Side-chain changes in a minibinder against an Rrf2 family regulator

The target was an Rrf2 family transcriptional regulator from Candidatus Glassbacteria.

Target sequence: MHFSAQEEYGLRCVLQLAKNFGGEAVTARQISESELISLDYVHKLLGILKRKGLIESTRGIKGGFRLKGEPQKITVCDVLQMLSSELNSDGHCTKFSRKKLQACRGTVDCDVKLFWDTVFRFYEEFGSKVTILDLIEKKIPSIHVSY

Starting minibinder sequence: DEKEELILDFIDFLLFYFVDEDYKVEGITAKYREGEGEDHPSMVLYDENGEELDIEKIAEKFYDIAKELEEEEGLDEESVYEYFEDNLEEILNQ

Predicted complex (target, then binder):
């Protein structure tokens, strides 16, 4: 499993905004210093998130960025979807899609296919159930694994 | 130091302004340049001749203007930023 720099750093930007949810706007400089991401890159990442509708901006000396929705209603997959440059527009998290992760040639006689399908199903379910609030509070919801 | 901190704030202000919109200042173009190797993308401003502008020098110009406004006119910080917003095109084109 590999996240792009844009996905990793963008998620970290979202977490910083969510920590201040309901409070004052957060500047890109504050995020840059807190997360050790270059100021220019933080602005790029926030620009993407704003165009995708996850965050809003306010001008002026006390301006900056805010999360538009409640952290408990935003999943990790929602954020990763917005930050991925290759996902389709149907709104599903395709980070773990079968097309990208298909190691077999699409036959039922692939010896390890069931194992990999199960592993990637776990990642998809996990990312769809973990909210931004869960990350801030360091709570990971229980995930039931079925045979 | 205090000057270096204010320079960083003015760089942040400049970048914020161009991120919020496709703001176009006559004679200036803003684009993101992809980083080389491990470097992150950076915003680059170009003049009408295609020459790259020095964002840090522009921020130093903001610093000089801010000091003049505070010392000679007694403006508070909020009024200084309002001046920058109202005069951004002129400042960038001089």

All structures and effects on binding described here came from computation, not from experiment.

The first step changed the binder by E5L, and the modelled interface deteriorated sharply. E5, in the first helix, had formed a salt bridge and a backbone hydrogen bond with target R29. Leucine cannot pair with a positive charge, which may explain why the variant could not be placed reliably on the target. The starting design remained the current lead.

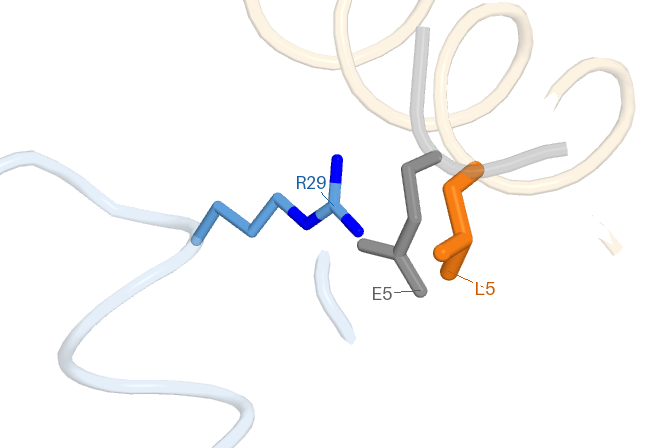
Binder change E5L beside target R29, with the old side chain in gray, the new one in orange and the target residue in blue. Dashes in these pictures mark polar contacts in a single prediction; only those that persist from model to model count as bonds in the text.

E77D and E85K, made together in the third helix, also caused a large deterioration. Binder E77 had rested against target I61, while E85 had only grazed target R59 and G60. No dependable pose emerged. The shorter aspartate may have lost its reach to I61, or the lysine may have been repelled by R59, but the two effects were not separated.

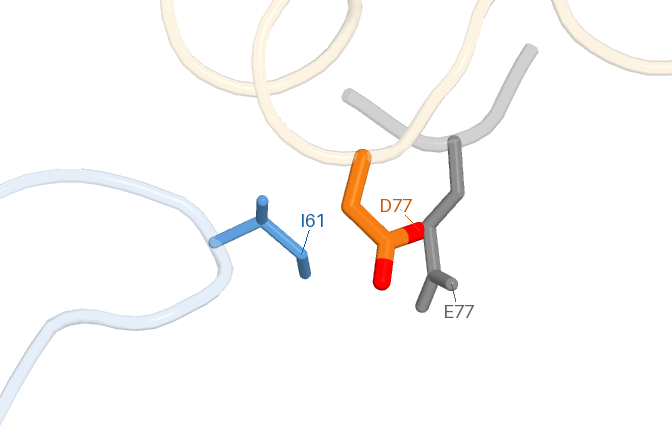
E77D near target I61, with the variant laid onto the earlier design's pose.

With M43D, in the binder's second strand, the modelled interface became much poorer. M43 had made a backbone hydrogen bond to target D40, and the variant had no convincing placement. Aspartate retains the same backbone groups, so the cause probably lay in the side chain: the loss of methionine, perhaps compounded by a negative charge near D40.

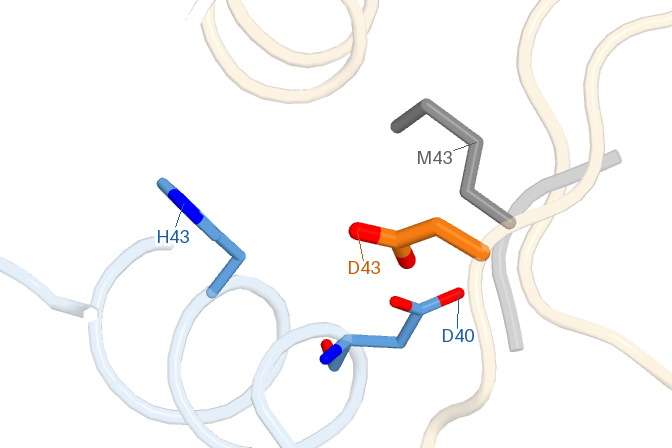
M43D with target D40 and H43, the variant superimposed on the earlier design's pose.

The next step combined E5R with E85L, and the modelled interface deteriorated severely. Arginine put a positive charge where binder E5 had paired with target R29, and the binding mode became uncertain. E5 had also lain near the like-charged target E33, but any relief of that repulsion did not rescue the design. The part played by leucine at position 85 was unknown.

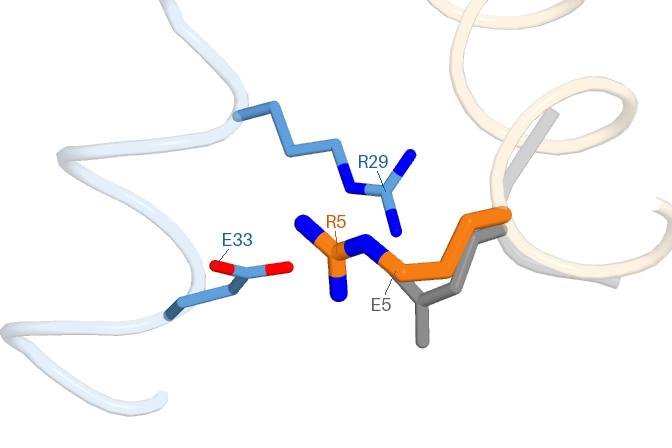
E5R with target R29 and E33.

L15Y, in the first helix, made the modelled interface worse. Like the leucine, the tyrosine lay against target L39, D40 and H43, and it added a hydrogen bond to D40. However, binder M43 lost its backbone bond to D40, and binder D20 traded its salt bridge with target K50 for a backbone bond to that residue, along with packing and a hydrogen bond at H43. The larger ring seemed to have shifted its neighbours at a net cost.

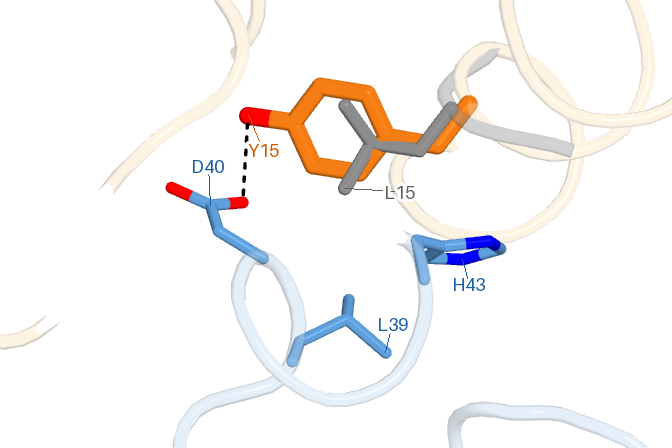
L15Y among target L39, D40 and H43.

E77W left the modelled interface essentially as good as before. The tryptophan only brushed target I61, against which the glutamate had packed, and binder P41 lost contact with target K44. The negative charge at position 77 thus appeared dispensable, although a large ring brought no benefit. The change was not kept.

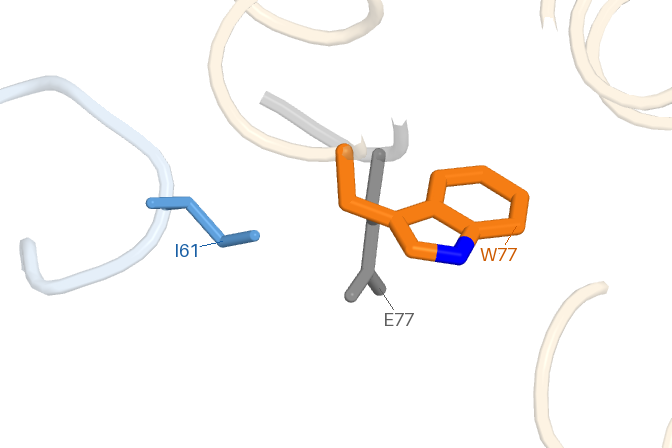
E77W next to target I61.

A steep deterioration followed the pairing of L8E with E78K. Binder L8 had leaned on target R29 and binder E78 on target I61, but the new contacts could not be assigned with confidence. An extra acid near an arginine might seem attractive, yet it removed a nonpolar surface suited to the arginine's long side chain. The charge reversal at position 78 could equally have been responsible.

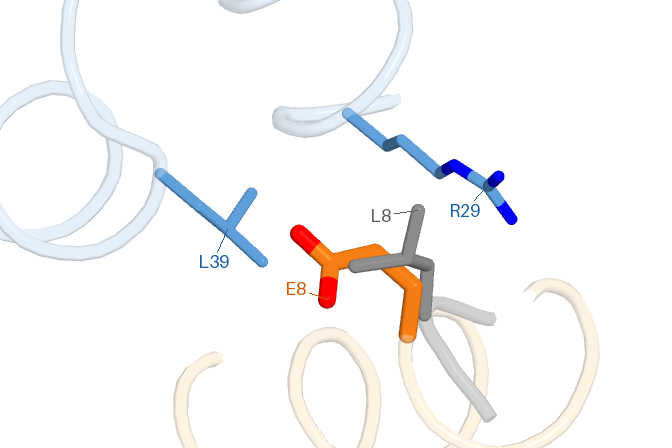
L8E with target R29 and L39.

When L8F and P41F were introduced together, the modelled interface deteriorated. Binder F8 kept the contact with target R29 and reached target L39, while F41, in a binder loop, met target Y41 and K44 as the proline had. The losses lay elsewhere. Target K44 no longer had its salt bridge with binder E34 or the hydrogen bond from binder Y32 to its backbone, and binder L15 parted from target D40. One or both rings may have displaced these partners.

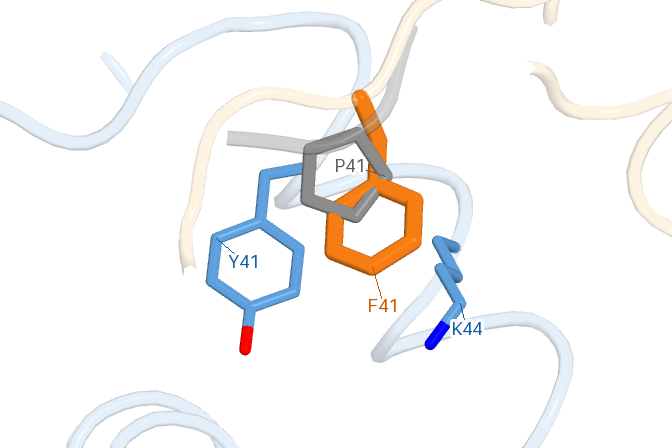
Binder change P41F with target Y41 and K44.

E5Y degraded the modelled interface greatly. Tyrosine can form hydrogen bonds and stack on arginine, but it lacks the charge that E5 had offered target R29, and no reliable complex was predicted. Aliphatic, basic and aromatic replacements had now all fared badly here, which suggested that the salt bridge mattered.

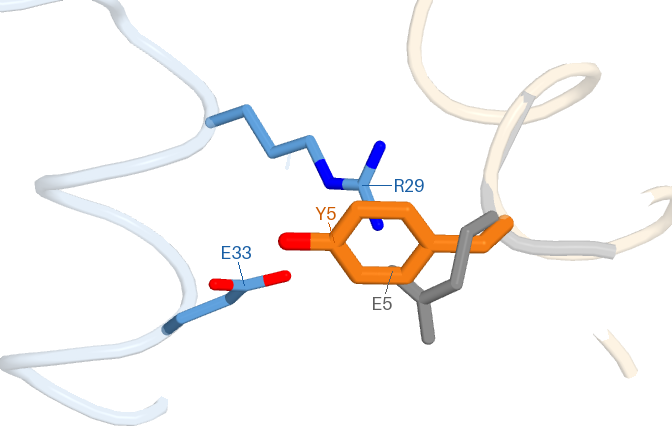
E5Y with target R29 and E33.

F16A and E85Y were then made together, and the modelled interface improved. Binder F16, in the first helix, had touched target H43, S57, T58, R59, G64 and F65, whereas alanine scarcely reached H43. At position 85, a glancing contact gave way to tyrosine packed against R59, a familiar pairing of aromatic ring and arginine. Binder D12 also gained a hydrogen bond to the backbone of target R29, and binder E5 no longer sat close to target E33. The gain might have come from the tyrosine, from removing the phenylalanine, or from both. This variant became the current lead.

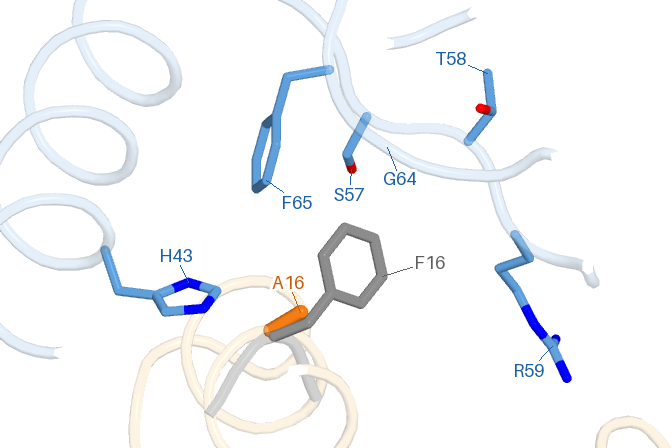
F16A with target H43, S57, T58, R59, G64 and F65.

Against that lead, P41Y produced a large deterioration. The binder's proline had packed against target Y41, and with tyrosine in its place the pose was no longer well defined. Proline is compact and restricts the backbone, so it may have held the loop in a suitable shape. That reading also fitted the earlier setback involving phenylalanine here.

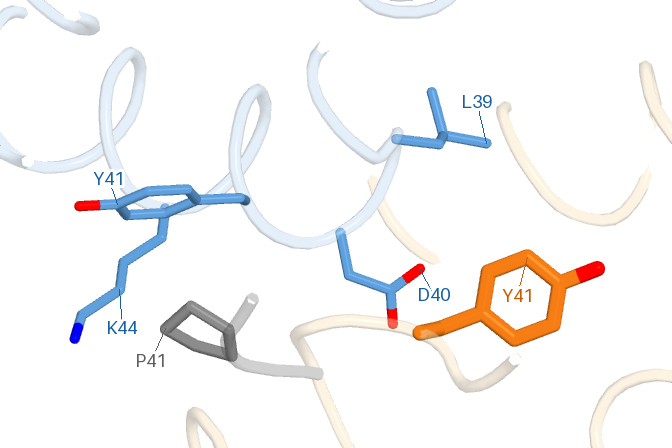
Binder change P41Y with target L39, D40, Y41 and K44, the variant laid onto the earlier design's pose.

After E77G, the modelled interface was far poorer. Glycine removed the side chain that had rested on target I61, and no trustworthy placement remained. Since tryptophan had been tolerated and aspartate had belonged to an unfavorable pair, the position may have needed a side chain of some length, or one that supports a helix better than glycine or aspartate does.

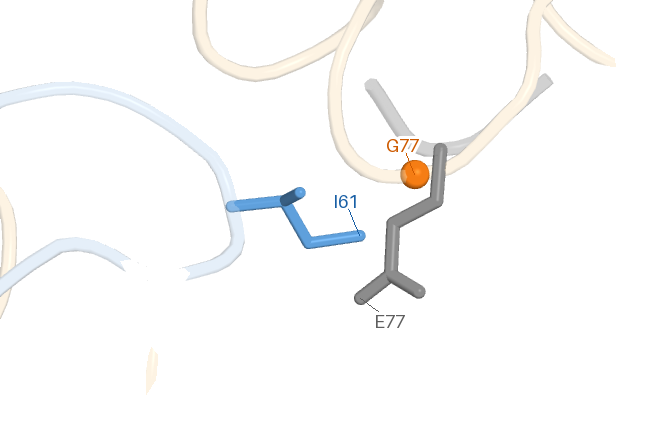
E77G near target I61, with the variant superimposed on the earlier design's pose.

A16H improved the modelled interface. Where alanine had hardly touched target H43, histidine packed against H43, G64 and F65, and the gain came even though binder E5 was again close to target E33. A compact, polar ring plausibly refilled part of the space left by phenylalanine while leaving target R59 to binder Y85. The design carrying H16 and Y85 became the current lead.

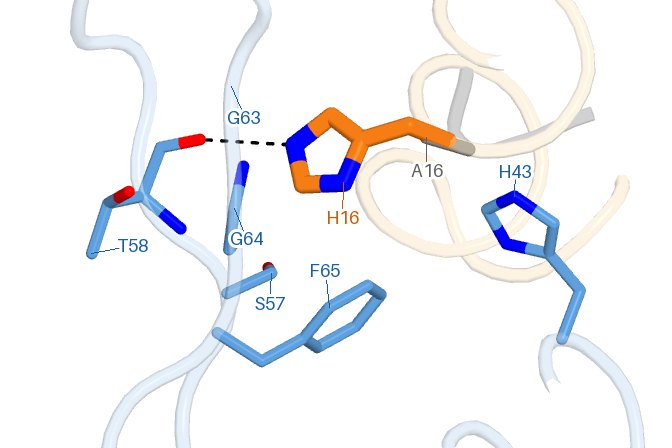
A16H with target H43, S57, T58, G63, G64 and F65.

D12L and V19Y, both in the first helix, led to a severe deterioration. Binder D12 had hydrogen-bonded to target H43 and lain against target R29 and L39, while binder V19 had touched H43 and F65. The variant found no clear position on the target. Leucine could not supply the hydrogen bond and tyrosine may have been too large for the valine's space, but neither change was tested alone.

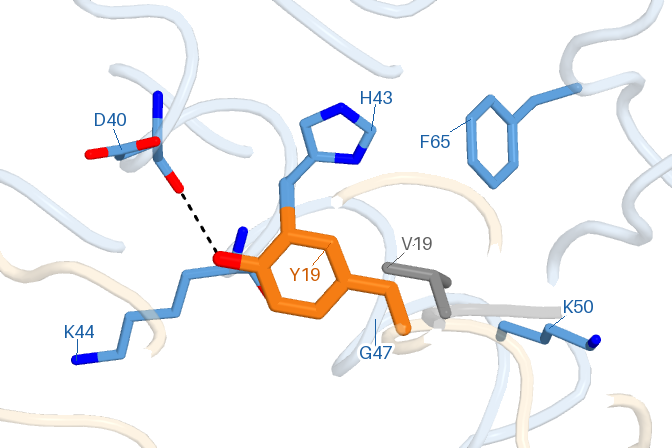
V19Y with target D40, H43, K44, G47, K50 and F65.

With M43L, the modelled interface deteriorated greatly. The backbone hydrogen bond to target D40 survived, and binder E82 even gained a salt bridge with target R59, so the contacts did not explain the result. Taken with M43D, it suggested that methionine's flexible, unbranched side chain mattered, possibly for the binder's own packing.

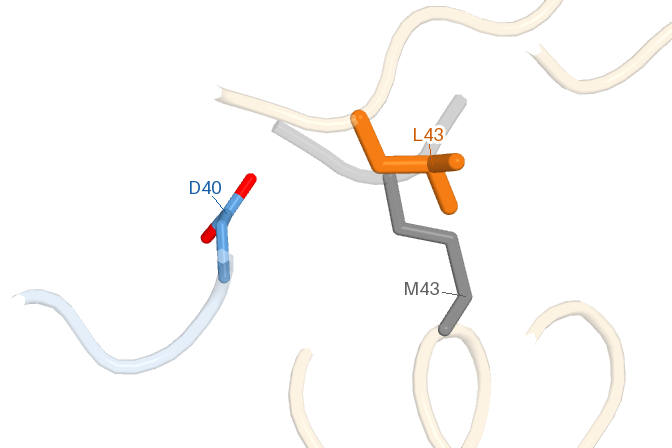
M43L beside target D40.

The best design overall carried F16H and E85Y relative to the start. Its modelled interface was much improved over the original and was predicted with confidence.

Final sequence: DEKEELILDFIDFLLHYFVDEDYKVEGITAKYREGEGEDHPSMVLYDENGEELDIEKIAEKFYDIAKELEEEEGLDEESVYEYFYDNLEEILNQ

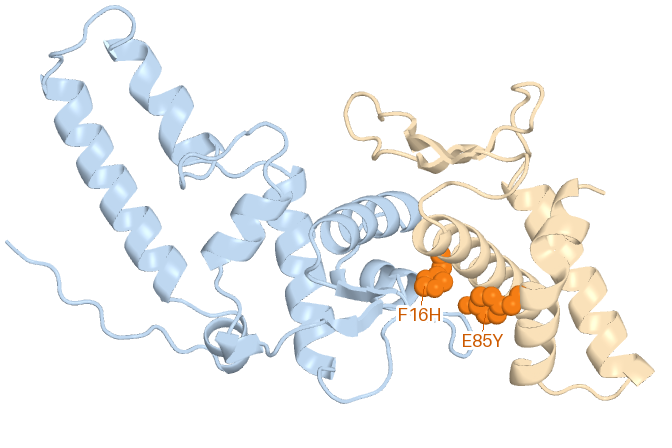
The whole final complex, with the target in pale blue, the binder in pale orange and the side chains that differ from the start as orange spheres.

The predictions favored a binder whose first helix surrounded target R29 with the acids E5 and D9 and the nonpolar L8, the clearest evidence being for E5. Further along, they favored modestly sized side chains around target H43: D12 for its hydrogen bond, L15 and V19 for packing, and histidine over alanine at position 16. In the best model, target R59 was met by the ring of binder Y85 and the charge of binder E21, while binder E77 and E78 lay against target I61. Binder Y32, E34, P41 and M43 held the patch formed by target D40, Y41 and K44, with proline and methionine preferred to every replacement tried.

The predictions disfavored removing the acid at binder position 5, placing aromatic rings at 15 or 41, putting glycine at 77, and exchanging M43 even for leucine. New contacts alone were a poor guide, since several variants gained them while the modelled interface as a whole deteriorated.